# Design review: a minibinder for an Acinetobacter CENP-V/GFA domain protein

The starting design is a 69-residue, three-helix minibinder set against a CENP-V/GFA domain-containing protein from Acinetobacter. Every structure and binding effect described here is computed, not measured in a laboratory.

Target sequence: MSAEKLYTGSCLCGGIHYEVHGEVGPVIQCHCKRCRKANGTAFATNAPIQKADFKIVKGESLLKQFASTETTTRCFCQECGSPIISIKAEAPETYRLRIGTLDTALEHQPTMHIYAAYKAEWDHICDGLPQYDERP

Starting binder sequence: QNYLRLPTLEEARRSAERIQRGEATPEEREYYLRQLAYFFTMYDDDPPENPEEYKRLRKLAFALFRKYQ

A model of the two together, with the target as the first chain:
């Protein structure tokens, strides 16, 4: 129904291209150690999308999966390492998108920091957004 | 209805219970299911402040997702 907005994205090497045919939901910044290690960053910037709206249009065979916990699978480009989505076993019809891989502008802003208790000691948060030690 | 906000555990529990009790219209049910999915998708696998409540919610959410999605 919601074909009015189309987002596109890609991995670093350009081997994977995807489309999101619908809403990109609320954006959060996650400071947990798993997110930091999986992305090699101070935090991950994630938003929920519907599985039904997500389509890999190029390079589907390049998308590799890693089961980081018994309930979380992380999907990334096997050629360049770009993380794309995570899938939670509890809600398999919703994906957690790494919005840094979007090529299309996203109009709404991050809403909060979660798992700030695990923030890297060399980083500091200056944006004034709510911070939660774990979640609100 | 505000899709641009993630729920708390308490809000997710209430959403699930309203669906279970038949107290949601089809439109409200779609919203509550979206909220439940956002809760499990966007927060880490964690030892929550109320682990037994979290486990009960997880079980209920699985059942609701299978029934309506």

The binder's second helix and the following loop lie across the target's strands and neighboring loops. Binder Tyr38 rests on target Pro26 and Pro48, Met42 on target Ile28 and its neighbors, and Asp44 and Asp45 pair with target Arg34 and Lys88, respectively. At the edges, the binder's N-terminal loop reaches target His108 and Met112, and its third helix meets target Glu90.

## 1. Leu6Val and Asn50Glu

As I read the prediction, Leu6Val with Asn50Glu is a gain for binding. In the binder's N-terminal loop, the smaller Val6 keeps target Pro26 and Met112 but lets go of Ile28. Loop residue Asn50 has no consistent partner, whereas Glu50 brushes target Arg135, a favorable charge match. Neither edit can take the credit alone, and both carry forward.

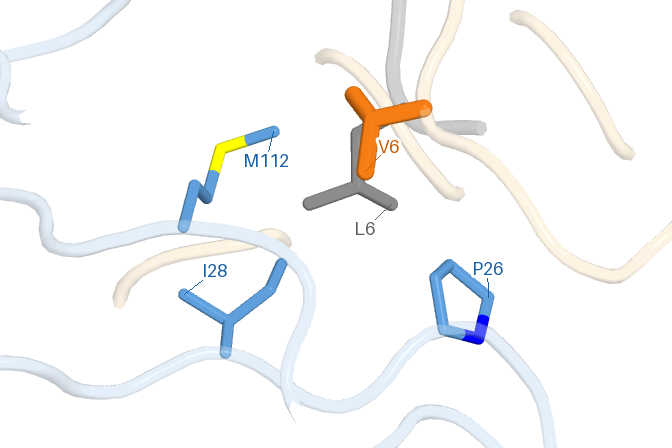
Leu6Val beside target Pro26, Ile28 and Met112, with the old side chain gray, the new one orange and target residues blue. The close-ups each come from a single predicted structure, whose polar contacts are dashed; the discussion ignores those that don't recur across predictions.

## 2. Asp44Leu

With Asp44Leu, predicted binding deteriorates sharply from the best design so far. In that design, the loop aspartate forms salt bridges with target Arg74, Arg96 and Arg98 and a hydrogen bond with Ser86. Leucine can supply neither kind of bond, which probably explains why this candidate has no reliable placement on the target.

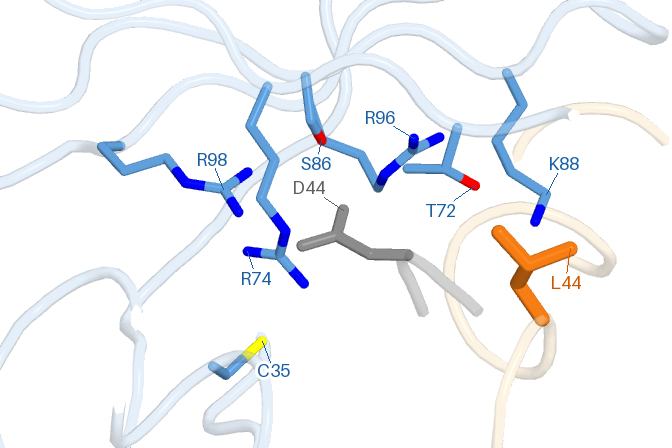
Asp44Leu, overlaid on the earlier pose, with target Arg74, Ser86, Arg96 and Arg98.

## 3. Tyr43Glu

Tyr43Glu is expected to be neutral for binding relative to the best design so far. The loop tyrosine lies against target Tyr115 and Arg135. Glutamate keeps the former contact and forms a salt bridge with the latter, perhaps compensating for the lost ring. Tyr43 stays.

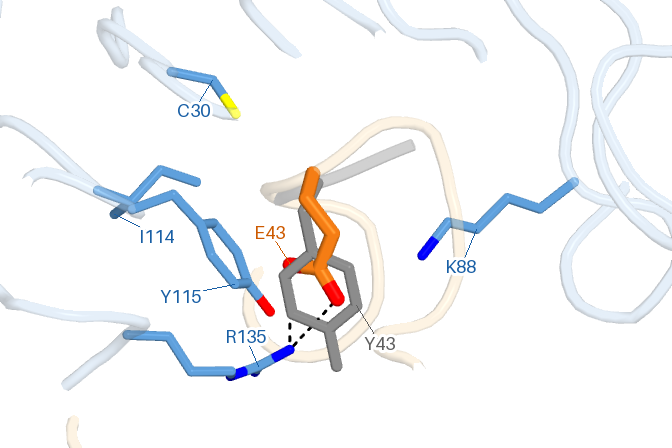
Tyr43Glu near target Lys88, Tyr115 and Arg135.

## 4. Ala37Asn

Set against the best design so far, Ala37Asn comes out equivalent in the prediction. This second-helix position trades simple packing against target Thr94 for a hydrogen bond to it. The bond may only repay the cost of taking an amide out of water, and alanine is kept.

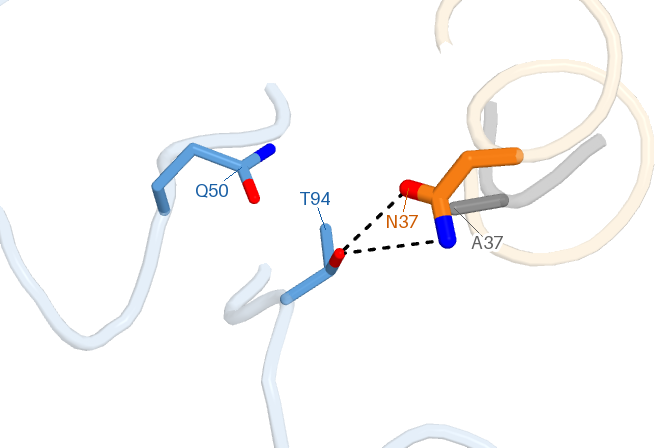
Ala37Asn near target Gln50 and Thr94.

## 5. Phe39Tyr

I read Phe39Tyr as a predicted gain. In the best design so far, this second-helix phenylalanine has no lasting target contact. Tyrosine packs against target Pro136 and hydrogen-bonds to its backbone, suggesting that the added hydroxyl secures the target's C-terminal end. The edit carries forward.

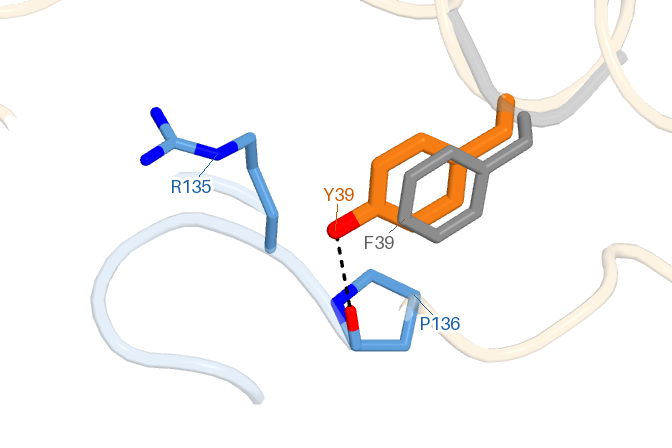
Phe39Tyr beside target Arg135 and Pro136.

## 6. Tyr38Lys

Modelled binding falls steeply with Tyr38Lys. From the second helix, the tyrosine covers target Pro26 and Pro48, while lysine finds no stable partner. Prolines stack well against aromatic rings, and a flexible, charged chain is probably a poor substitute.

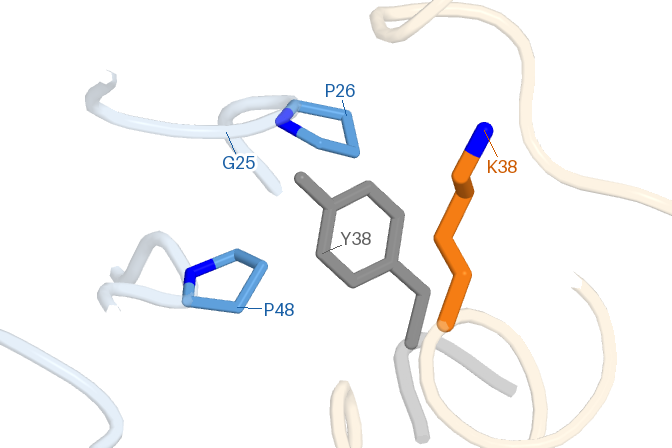
Tyr38Lys near target Gly25, Pro26 and Pro48.

## 7. Met42Glu

Met42Glu is predicted to be highly detrimental to binding. The loop methionine nestles among target Ile28, Ile114, Arg135 and Pro136, and with glutamate the binder's position becomes uncertain. Burying a carboxylate in this largely nonpolar patch is the likely cost.

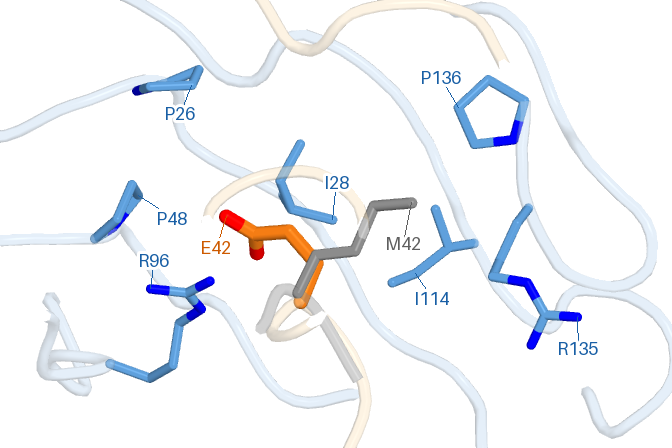
Met42Glu among target Ile28, Ile114, Arg135 and Pro136.

## 8. Leu4Val

Leu4Val comes out far worse than the best design so far in the computation. Leucine in the N-terminal loop touches target Gly25 and His108, whereas valine only grazes target Glu23 and Pro26. The shorter side chain apparently cannot hold the loop in the same place.

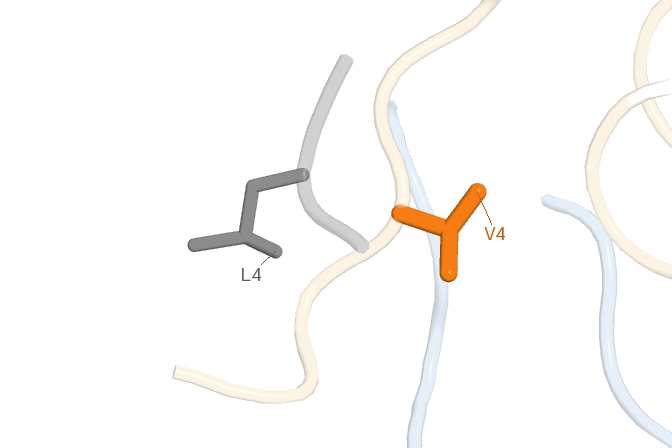
Leu4Val, with the old binder overlaid on the new pose and no target residue near enough to draw.

## 9. Glu50Asp

To my eye, Glu50Asp is a large predicted loss. In the best design so far, Glu50 now forms a salt bridge with target Arg135, and the aspartate candidate yields no trustworthy pose. Aspartate keeps the charge but may lack the reach, although that hardly explains so large a drop.

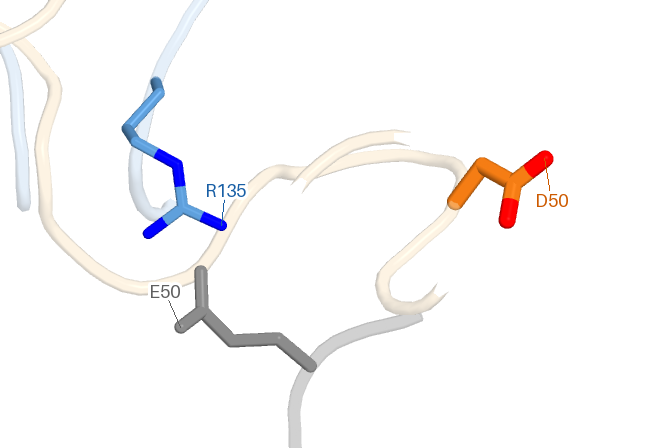
Glu50Asp, overlaid on the earlier pose, with target Arg135.

## 10. Thr41Asp and Asp45Glu

With Thr41Asp and Asp45Glu, computed binding deteriorates severely. At the end of the second helix, position 41 shifts from target Arg96 to Thr94. In the loop, Glu45 keeps aspartate's contact with target Arg34 and adds bonds to target Ser68, Arg74 and Tyr115, but binder Tyr39 loses target Pro136. The new polar contacts evidently do not compensate, and the blame cannot be divided between the edits.

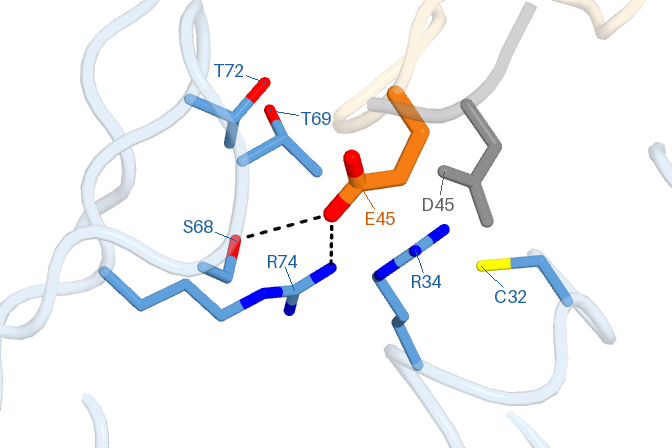
Asp45Glu near target Arg34, Ser68, Thr72 and Arg74.

## 11. Arg5Thr

Arg5Thr is likely neutral for binding, according to the model. Both side chains only skim target Pro26, so this N-terminal loop position seems to contribute little. Arg5 stays.

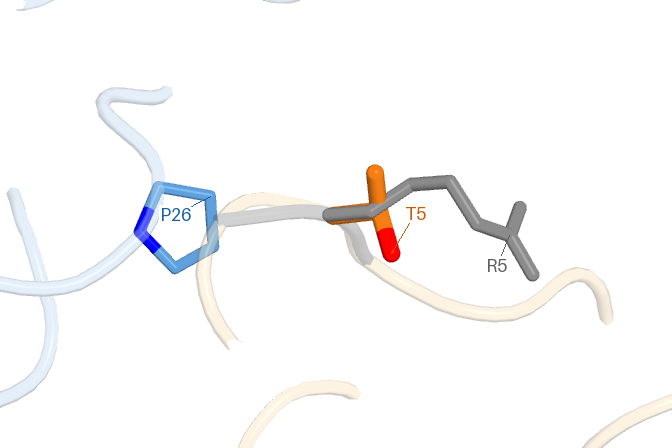
Arg5Thr beside target Pro26.

## 12. Thr41Ala

Compared with the best design so far, Thr41Ala is predicted to bind worse. Threonine packs against target Arg96, while alanine keeps a backbone hydrogen bond there but packs against target Thr94 instead. Binder Tyr39 again loses target Pro136, so threonine may help seat the second helix.

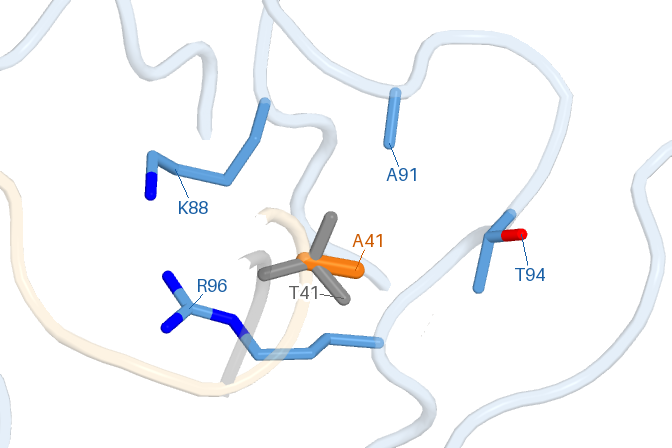
Thr41Ala near target Lys88, Thr94 and Arg96.

## 13. Asp44Asn and Phe62Gln

I take Asp44Asn with Phe62Gln to be a loss for predicted binding. Neutral Asn44 gives up the salt bridge to target Arg74 and moves toward target Cys32 and Tyr115. In the third helix, Gln62 scarcely reaches target Glu90, which phenylalanine packs against. Either change could be responsible.

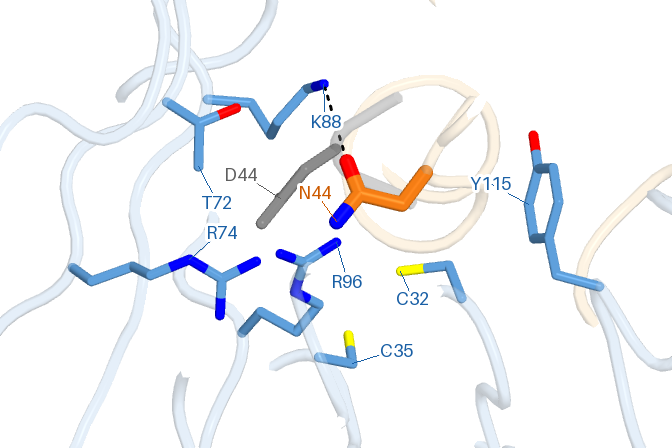
Asp44Asn among target Cys32, Thr72, Arg74 and Tyr115.

## 14. Glu50Ile

Predicted binding weakens with Glu50Ile. The salt bridge to target Arg135 becomes a glancing contact. Together with the aspartate candidate, this suggests that both length and charge matter here, though the contacts do not show why isoleucine costs less.

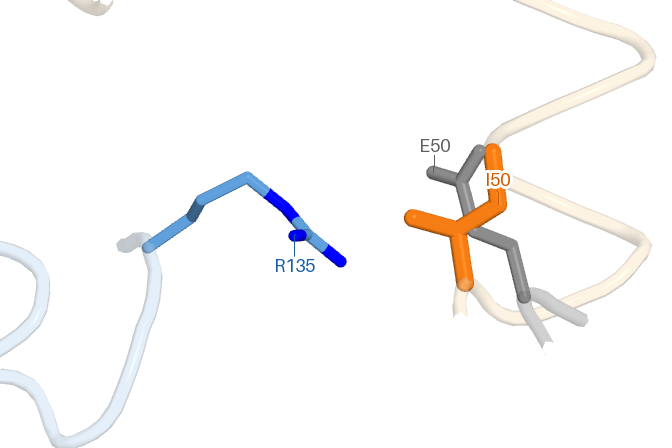
Glu50Ile beside target Arg135.

## 15. Tyr43Thr

Tyr43Thr is expected to be detrimental to binding. Threonine preserves the backbone hydrogen bond to target Lys88 and the packing on target Tyr115, but not the contact with target Arg135. Unlike glutamate, it brings a polar group with no evident partner, which may be the cost.

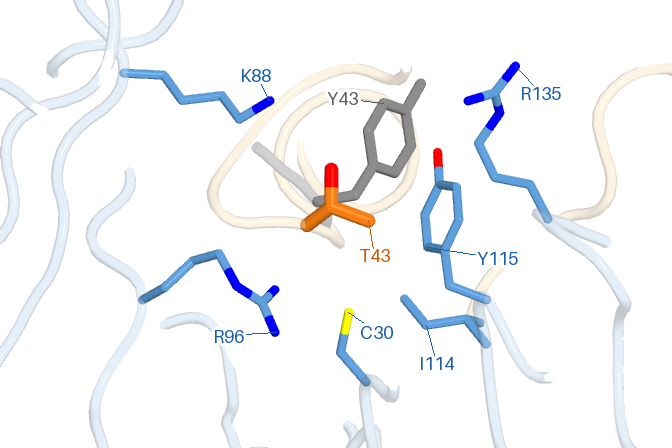
Tyr43Thr near target Lys88, Tyr115 and Arg135.

## 16. Tyr3Gln and Leu9Val

Tyr3Gln with Leu9Val comes out worse in the prediction than the best design so far. In the N-terminal loop, Gln3 loses tyrosine's faint contact with target Gly25 and Pro26. In the first helix, Val9 makes a backbone hydrogen bond to target Pro136, which leucine only brushes. These small changes neither explain the loss nor single out an edit.

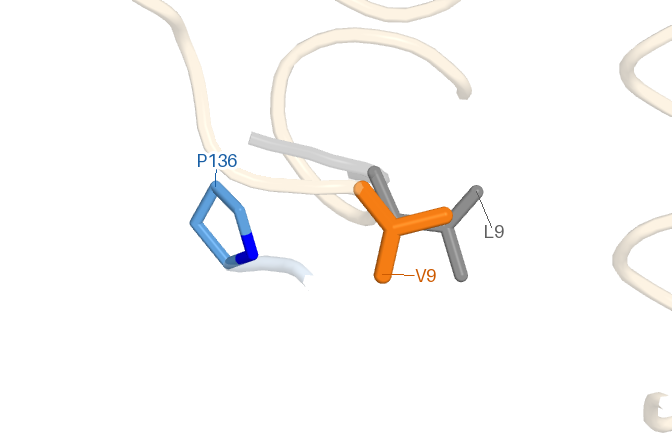
Leu9Val beside target Pro136.

## 17. Asp44Ser

On my reading, Asp44Ser is a predicted loss. Aspartate packs against target Thr72 and pairs with target Arg74, whereas serine makes only marginal contact with target Lys88 and Tyr115. Every uncharged replacement tried here fares worse, pointing to a need for the carboxylate.

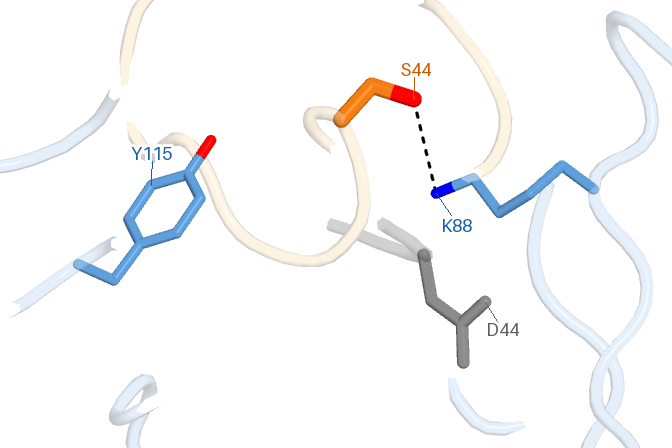
Asp44Ser, with the old binder overlaid on the new pose, near target Lys88 and Tyr115.

## 18. Tyr43Val

With Tyr43Val, predicted binding improves over the best design so far. Like threonine, valine keeps the backbone bond to target Lys88 and the packing on target Tyr115 while losing target Arg135, so that last contact seems dispensable. Valine has a methyl in place of threonine's hydroxyl, which may suit the neighboring ring better. Binder Asp44 also regains a backbone bond to target Lys88 and a salt bridge with target Arg96. The edit carries forward.

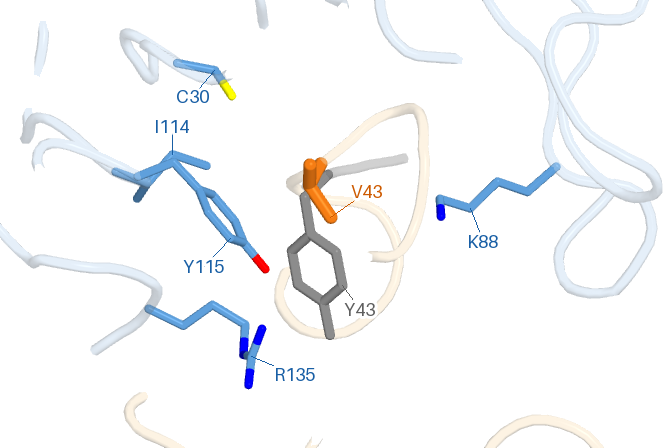
Tyr43Val near target Lys88, Ile114, Tyr115 and Arg135.

## The final design and what the target favors

The best design overall combines Leu6Val, Phe39Tyr, Tyr43Val and Asn50Glu. It is predicted to bind far better than the start, with a confidently modelled interface.

Final binder sequence: QNYLRVPTLEEARRSAERIQRGEATPEEREYYLRQLAYYFTMVDDDPPEEPEEYKRLRKLAFALFRKYQ

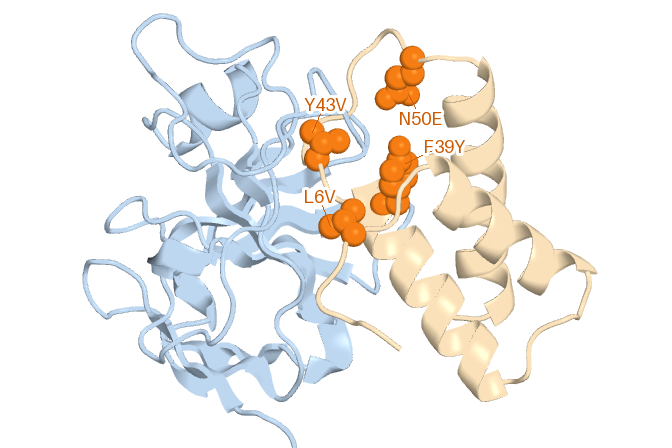
The final complex, with the target pale blue, the binder pale orange and side chains changed from the start as orange spheres.

The predictions favor an acidic binder loop flanked by nonpolar anchors. Asp44 faces target Arg74, Arg96 and Arg98, supported by Asp45 and Asp46, which pair with nearby basic target residues. The binder's anchors are Tyr38 on target Pro26 and Pro48, Met42 on target Ile114 and Pro136, and Leu4 on target Gly25 and His108.

Around that core, the predictions favor the binder's Tyr39 hydroxyl for target Pro136, Thr41 against target Arg96 and a compact, nonpolar Val43 against target Tyr115. They also prefer glutamate at binder position 50, although its salt bridge to target Arg135 is not a steady feature of the final model. Binder positions 5 and 37 tolerate the replacements tried.

The predictions argue against removing the charge at binder position 44, putting lysine at 38 or glutamate at 42, and shortening Leu4 or Glu50. They also give no reason to count on an added hydrogen bond or salt bridge alone to improve binding.